User: A tyrosine in a loop, close to two histidines, marks a site on a DUF3143 domain-containing protein from Cyanobacteriota. I have a 93-residue minibinder aimed at it.

Target: MPLLSPDAPLYNHTLPQIEQWLKDQGCQQDEAQPHCWHVQRPSWQAELSLDVEQITVRYIAASENRQDVQRSFKYSLSREDIEQAVFSGP

Starting binder: SNYIFEVEGNRVSAVTEDGDEFYILFGRKGDKANIYLFIPMPHFLKKLPGTVDAKNLSDKEVLRKAAEYFAKLLKKVSKDKAKVVEAILAYLQ

Here is the predicted structure of the unmutated complex.
């Protein structure tokens, strides 16, 4: 099934719909921890986690000191807003 | 009760008459599997973790062990949720 409207809150999506959305964005599910997802883009990479109250994104070595940068987005936000915020990079 | 079940690979799901969704899934690591019960809810994803021995077990056998684990855990906390997981276990028989 296609995803809901882009302006629908992420919590209106089923878990398989969220997973398909992540796959469409180029993310790969972690084999050992299926709530964890990885994405590699030309200039950045990140680990995403489907947490209890939010999606957490950890951008690997993204700060000036090569430390990780972490951001979190509540499931009440629209899929489109989360997509733009996450996949635009650190 | 009228649950809708689906099993595929490393996951099994049940959808209740009220539309609540229960997912059991796992990821293998060595001879063990990290198991998870996910219950999507408004505003959050209920997530219960666990670990089971998975050596020489098929995906369905690992899912059965996971369902047994979570059914026992949920009996202490929520009989309603435990009944759904017990239905998953029965479906996997």
């Amino acid at each position: 099934m296609p995803l809901l409207s882009p302006d629908a809150p992420l919590y209106n999506h089923t878990l398989p719909q969220i997973e398909q959305w992540l796959k469409d964005q180029g993310c790969q599910q972690d084999e050992a921890q299926p709530h964890c997802w990885h994405v590699q883009r030309p200039s950045w990479q990140a680990e995403l986690s489907l947490d209890v109250e939010q999606i957490t994104v950890r951008y690997i070595a993204a700060s000036e000191n090569r430390q990780d940068v972490q951001r979190s987005f509540k499931y009440s936000l629209s899929r489109e807003d989360i997509e733009q915020a996450v996949f635009s990079g650190p | 009760s009228n649950y809708i079940f689906e099993v595929e690979g490393n996951r099994v799901s049940a959808v209740t008459e009220d539309g609540d969704e229960f997912y059991i899934l796992f990821g293998r690591k060595g001879d063990k599997a990290n198991i998870y019960l996910f219950i999507p809810m408004p505003h959050f994803l209920k997530k219960l973790p666990g670990t089971v021995d998975a050596k020489n077990l098929s995906d369905k056998e690992v899912l059965r062990k996971a369902a047994e684990y979570f059914a026992k855990l949920l009996k202490k906390v929520s009989k309603d949720k435990a009944k759904v997981v017990e239905a998953i276990l029965a479906y996997l028989q």

How does it sit?

Model: The binder lays its strands across several target loops and a helix carrying Leu15, Pro16 and Glu19. Every structure and outcome here comes from prediction, with nothing measured in an experiment. Each design is compared with the baseline, the best binder so far.

User: Binder Pro40, in the fourth strand, only grazes target Leu15. What does P40N do?

Model: It outperforms the start in silico and becomes the baseline. Asn40 hydrogen-bonds to the backbone of target His13 and rests against Thr14. Its amide probably suits this loop, offering hydrogen bonds that proline cannot.

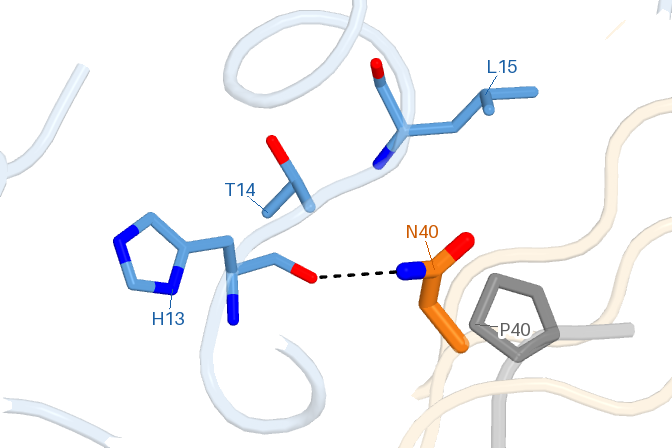
P40N beside target His13, Thr14 and Leu15, with the old side chain gray, the new one orange and target residues blue. Each close-up shows one of several predicted models, with close polar atoms joined by dashes; the discussion ignores those that don't recur across predictions.

User: What about N40I, replacing that contact with target His13 and Thr14?

Model: This design underperforms in silico, so Asn40 stays. Isoleucine reaches target Leu15 but loses the hydrogen bond, suggesting that a polar partner matters more here than added nonpolar surface.

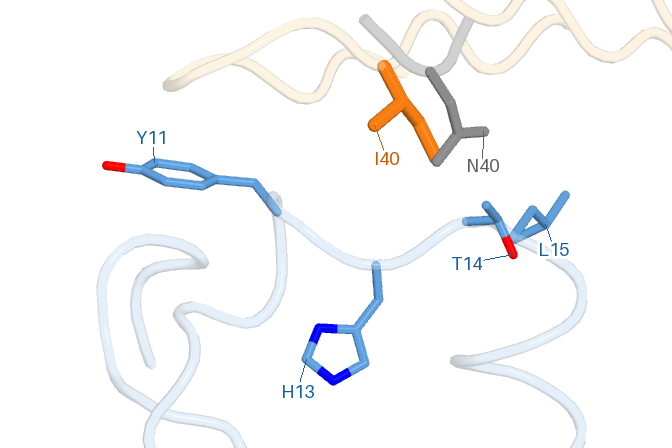
N40I with target Tyr11, His13, Thr14 and Leu15.

User: Next door, binder Ile39 has no lasting target contact. How does I39V fare?

Model: It ties in silico, and Ile39 remains. Valine makes no stable contact either, so the target probably never encounters the missing methyl group.

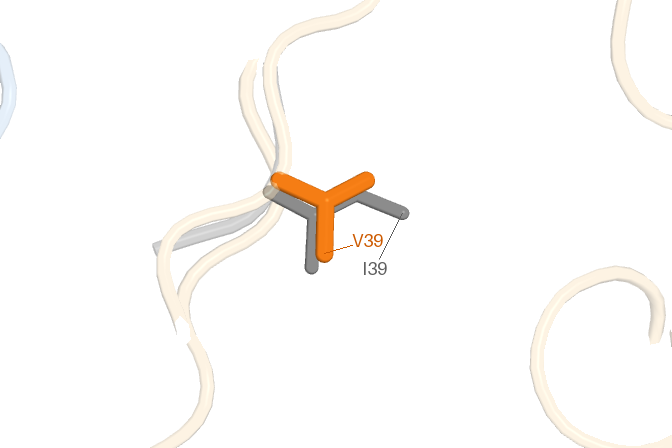
I39V, with no target residue near enough to draw.

User: Binder Met41 just brushes target Tyr11. And M41D?

Model: In silico, it underperforms and is dropped. Aspartate brushes Tyr11 too, while binder Asn40 loses touch with target Thr14. The new charge may unsettle this stretch, though the contacts say little.

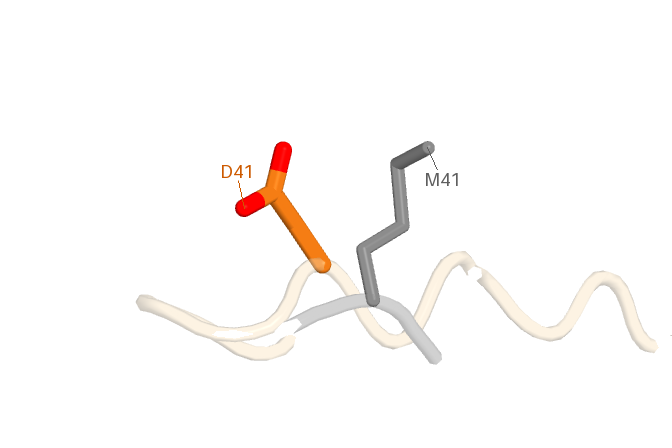
M41D, with no target residue in drawing range.

User: In the third strand, binder Arg28 skims target Glu31 and Ala32. What happens with R28I?

Model: The design outperforms the baseline in silico and replaces it. Ile28 skims the same residues, so its contacts do not explain the gain. Elsewhere, binder Asn40 gains a hydrogen bond to the backbone of target Tyr11 and leaves Thr14.

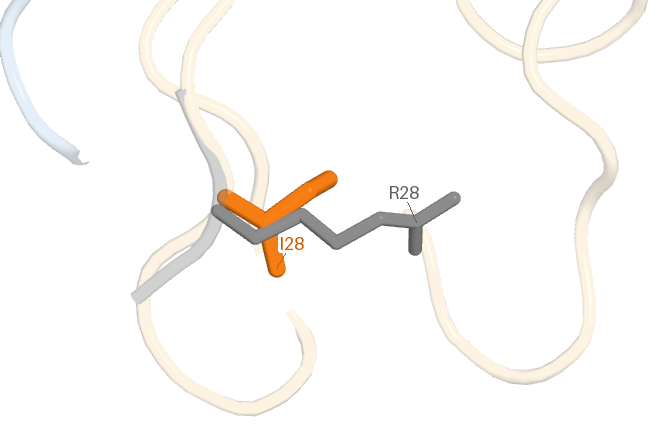
R28I, with no target residue close enough to show.

User: Binder Leu45, in the fifth strand, lies against target Tyr11 and Tyr75. What comes of L45E?

Model: It underperforms by a wide margin in silico, and Leu45 is kept. Glutamate finds no lasting contact, and binder Glu21, Tyr36 and Phe38 each lose one. The two aromatic rings probably favor a hydrophobic neighbor.

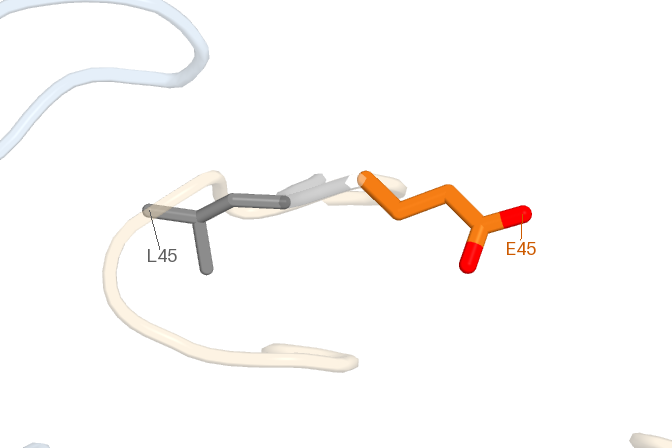
L45E, with the old binder overlaid on the new pose and no target residue near enough to draw.

User: Binder Phe38, in the fourth strand, nestles among target Leu15, His35 and Leu50. How about F38Y?

Model: That edit underperforms heavily in silico and is set aside. Tyrosine retains only Leu15, and binder Asn40, Leu45 and Lys46 lose contacts too. This largely nonpolar spot may have neither room nor a partner for the hydroxyl.

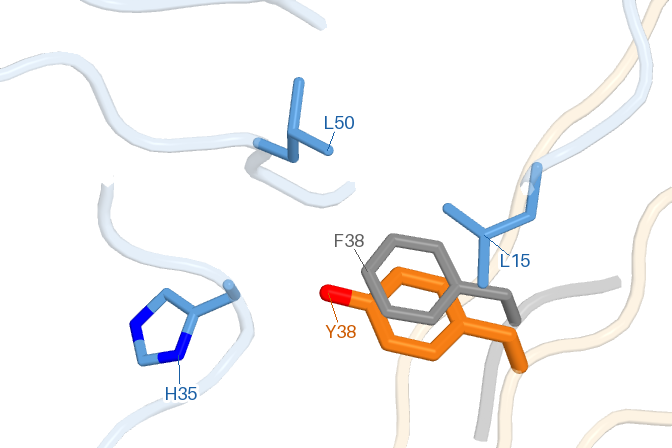
F38Y among target Leu15, His35 and Leu50.

User: Binder Tyr23, in the third strand, covers Leu15 and Pro16 of the target helix. What does Y23E give?

Model: A design that badly underperforms in silico, so Tyr23 stays. Its placement is too uncertain to read contacts from. Plausibly, a charged side chain cannot shield those nonpolar residues as a ring does.

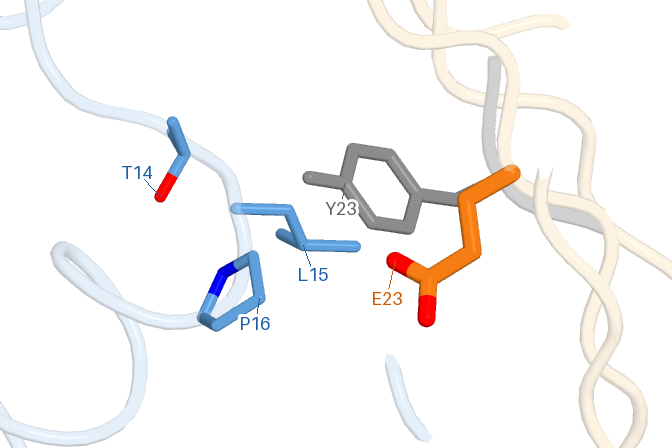
Y23E, overlaid on the earlier design's pose, with target Thr14, Leu15 and Pro16.

User: Binder Arg11, in the second strand, forms a salt bridge with target Glu19. And R11Q?

Model: It falls far short, underperforming in silico, and Arg11 remains. No reliable arrangement of the complex emerges. Glutamine is shorter and neutral, so the missing charge pair is a likely cause.

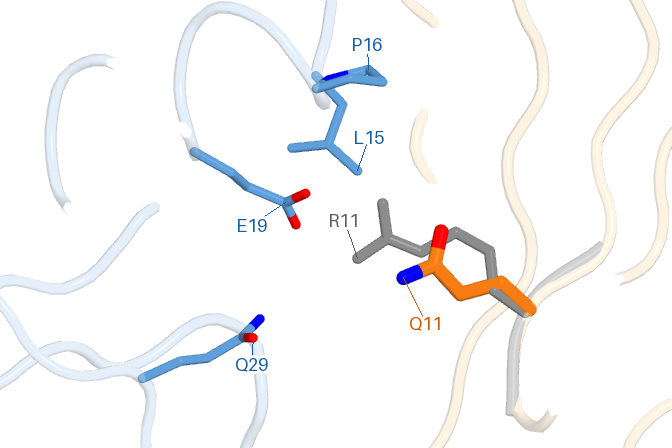
R11Q, placed on the earlier design's pose, with target Leu15, Pro16, Glu19 and Gln29.

User: Back at binder Leu45, against target Tyr11 and Tyr75, how does L45Q do?

Model: It underperforms sharply in silico and is discarded. The binder cannot be placed with confidence. Since neutral glutamine suffers as well as glutamate, the trouble seems to be losing the hydrophobic side chain, beyond any effect of charge.

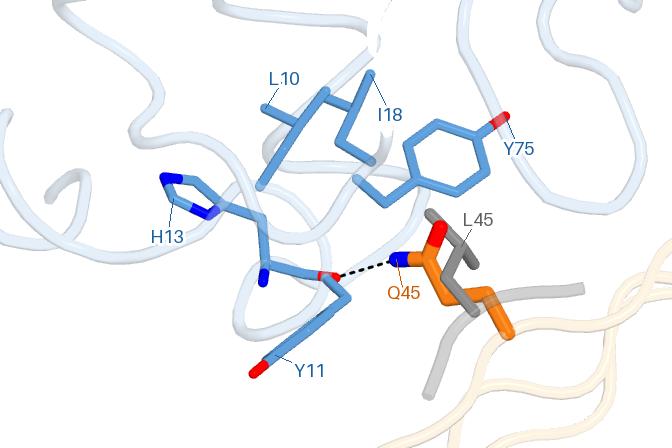
L45Q with target Leu10, Tyr11, His13, Ile18 and Tyr75.

User: Binder Lys47, in the fifth strand, touches target His35, Leu50 and Asp51, and pairs backbone to backbone with Val52. What about K47I?

Model: This one outperforms in silico and is the new baseline. Ile47 keeps the Leu50 contact and the backbone bond, while binder Tyr36 gains target Gln33 and binder Phe38 trades Leu50 for Ile18. Isoleucine favors strands and suits a leucine neighbor, which may steady the pairing.

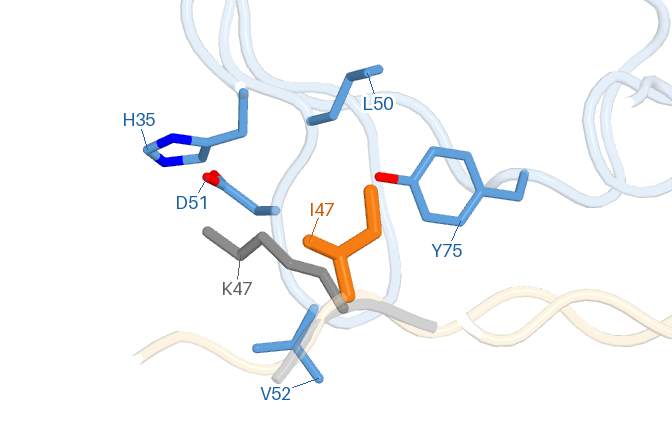
K47I with target His35, Leu50, Asp51, Val52 and Tyr75.

User: What if R11Y replaces the binder arginine paired with target Glu19?

Model: In silico it underperforms by a long way, so arginine stays. The tyrosine holds no stable target contact. As with glutamine, the loss points to a need for positive charge opposite Glu19.

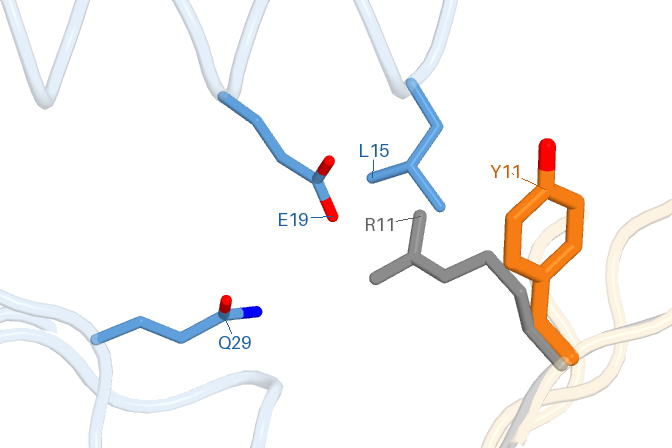
R11Y near target Leu15, Glu19 and Gln29.

User: Binder Lys46 lies along target Val52 and Glu53, forming a salt bridge with the latter. How does K46R compare?

Model: They are level in silico, and the baseline keeps lysine. Arginine preserves both contacts and the bridge, so either long, positive side chain appears to serve.

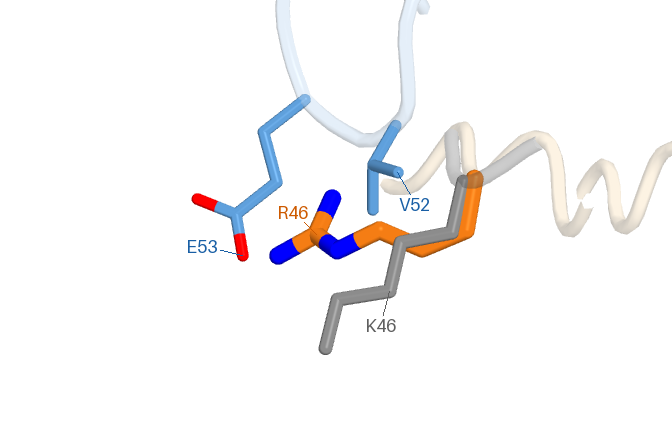
K46R beside target Val52 and Glu53.

User: In a binder loop, His43 leans on target Tyr11 and hydrogen-bonds to Asn12, both through its backbone and by a second bond. What does H43N do?

Model: It outperforms in silico, and Asn43 is carried forward. The contacts are the same, leaving the gain unexplained. The compact amide may simply fit the loop more comfortably.

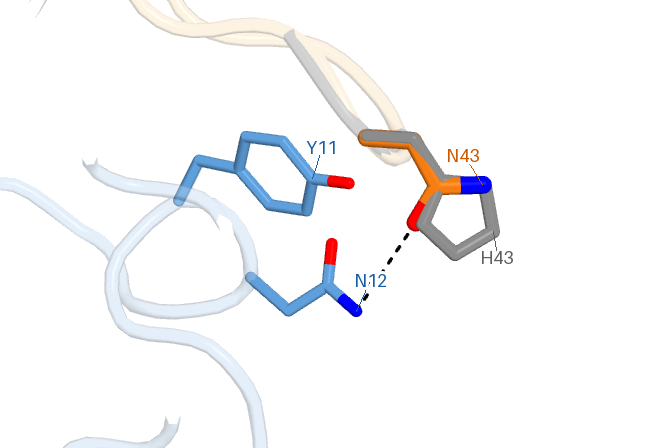
H43N with target Tyr11 and Asn12.

User: Binder Asn34, in the fourth strand, hydrogen-bonds to the backbone of target Ala32. And N34D?

Model: The result underperforms severely in silico, leaving Asn34 in place. Aspartate only grazes target Ala32 and Gln33, and binder Tyr36 loses Gln33. Asparagine probably donates a hydrogen bond to a backbone carbonyl, which a carboxylate cannot do.

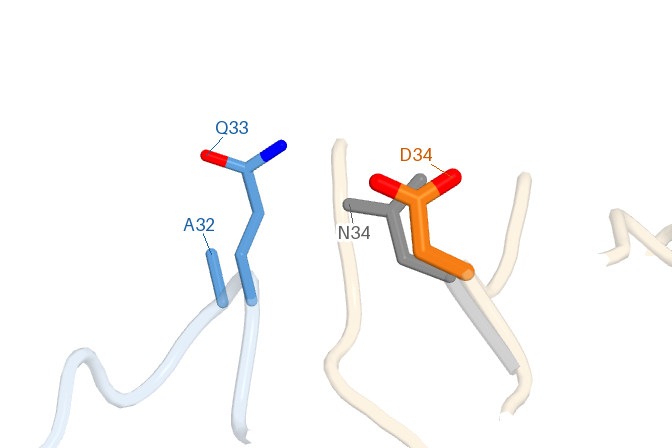
N34D beside target Ala32 and Gln33.

User: Returning to binder Lys46, which meets target Val52 and Glu53, what happens with K46N?

Model: It underperforms in silico and is not kept. Asparagine hydrogen-bonds to the Val52 backbone but gives up the salt bridge, and binder Asn43 loses a bond to target Asn12. Given the tie with arginine, length and positive charge seem to count.

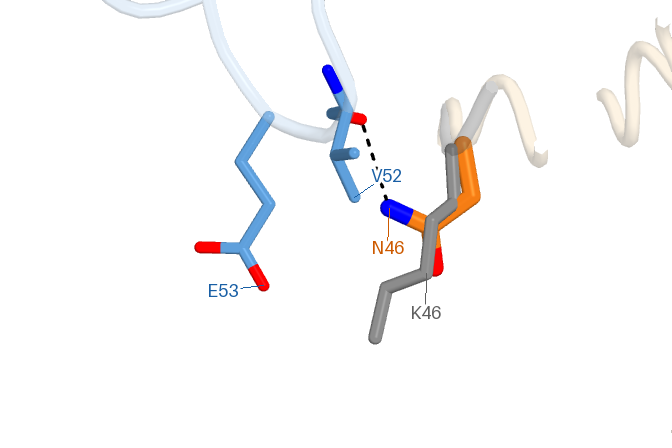
K46N with target Val52 and Glu53.

User: Binder Asn43 touches target Tyr11 and bonds to Asn12. How does N43G fare?

Model: Glycine underperforms in silico, so Asn43 stays. Only the backbone bond to Asn12 survives. The side chain's contacts probably contribute, and glycine may also loosen the loop.

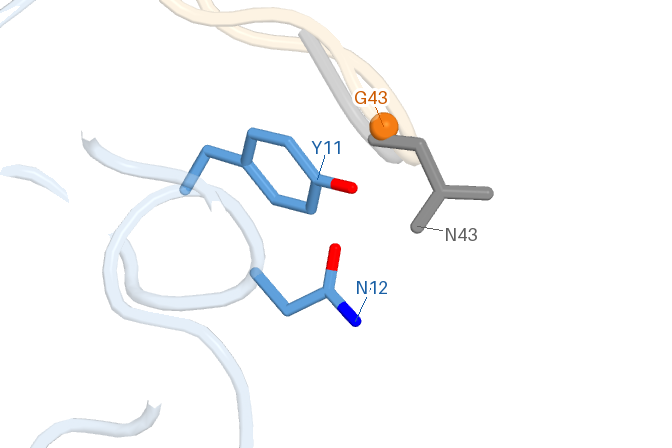
N43G next to target Tyr11 and Asn12.

User: In this baseline, binder Phe38 rests on target Leu15. What about F38N?

Model: The design underperforms in silico, and phenylalanine is retained. Asparagine still reaches Leu15, and binder Leu25 now touches it too. Together with the tyrosine result, this suggests the spot dislikes polar groups.

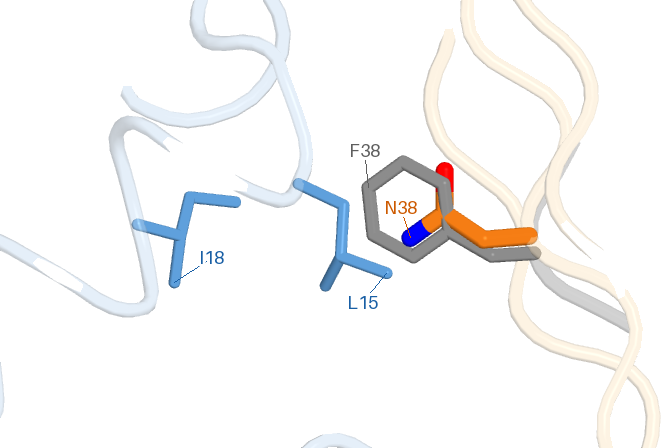
F38N with target Leu15 and Ile18.

User: And N43M, at the binder asparagine that contacts target Tyr11 and Asn12?

Model: Against the baseline it underperforms in silico and is dropped. Methionine keeps the Tyr11 contact but loses both bonds to Asn12. With histidine and glycine also behind asparagine, a small side chain that can hydrogen-bond seems the best fit.

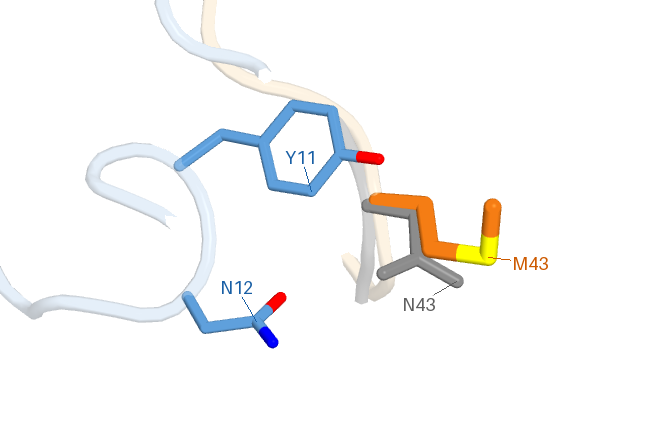
N43M beside target Tyr11 and Asn12.

User: Which design is best overall?

Model: The one carrying P40N, R28I, K47I and H43N. It far outperforms the start in silico, and its interface is predicted with confidence.

Final binder: SNYIFEVEGNRVSAVTEDGDEFYILFGIKGDKANIYLFINMPNFLKILPGTVDAKNLSDKEVLRKAAEYFAKLLKKVSKDKAKVVEAILAYLQ

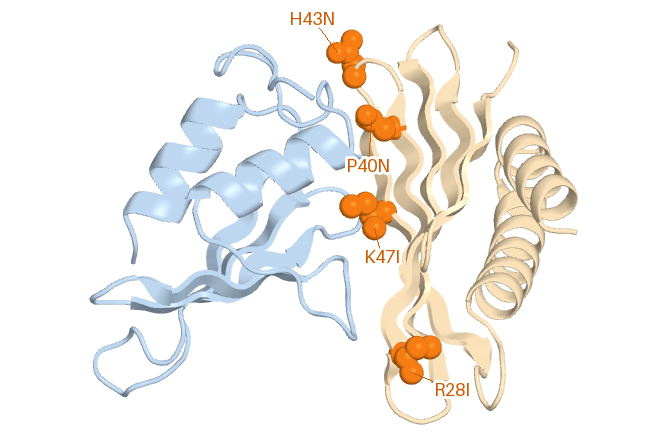
The final complex, with the target pale blue, the binder pale orange and side chains that differ from the start as orange spheres.

User: So what does this target want from a binder?

Model: The predictions favor nonpolar cover with well-placed polar partners. On the binder, that means Tyr23 over target Leu15 and Pro16, Phe38 against Leu15, Leu45 against Tyr11 and Tyr75, and Ile47 beside Leu50, its backbone paired with Val52. They favor positive charge facing the target's glutamates: arginine at binder position 11 for Glu19, and lysine or arginine at 46 for Glu53.

For the target's loops they favor asparagines, at binder position 34 for the Ala32 backbone, 40 for the Tyr11 backbone and 43 for Asn12. Isoleucine is preferred to arginine at 28, for unclear reasons.

They disfavor polar replacements at binder positions 38 and 45, even one added hydroxyl on Phe38, and acidic residues at 23, 34 and 41. They also argue against neutralizing either salt bridge or trading away the asparagines' hydrogen bonds for nonpolar contact.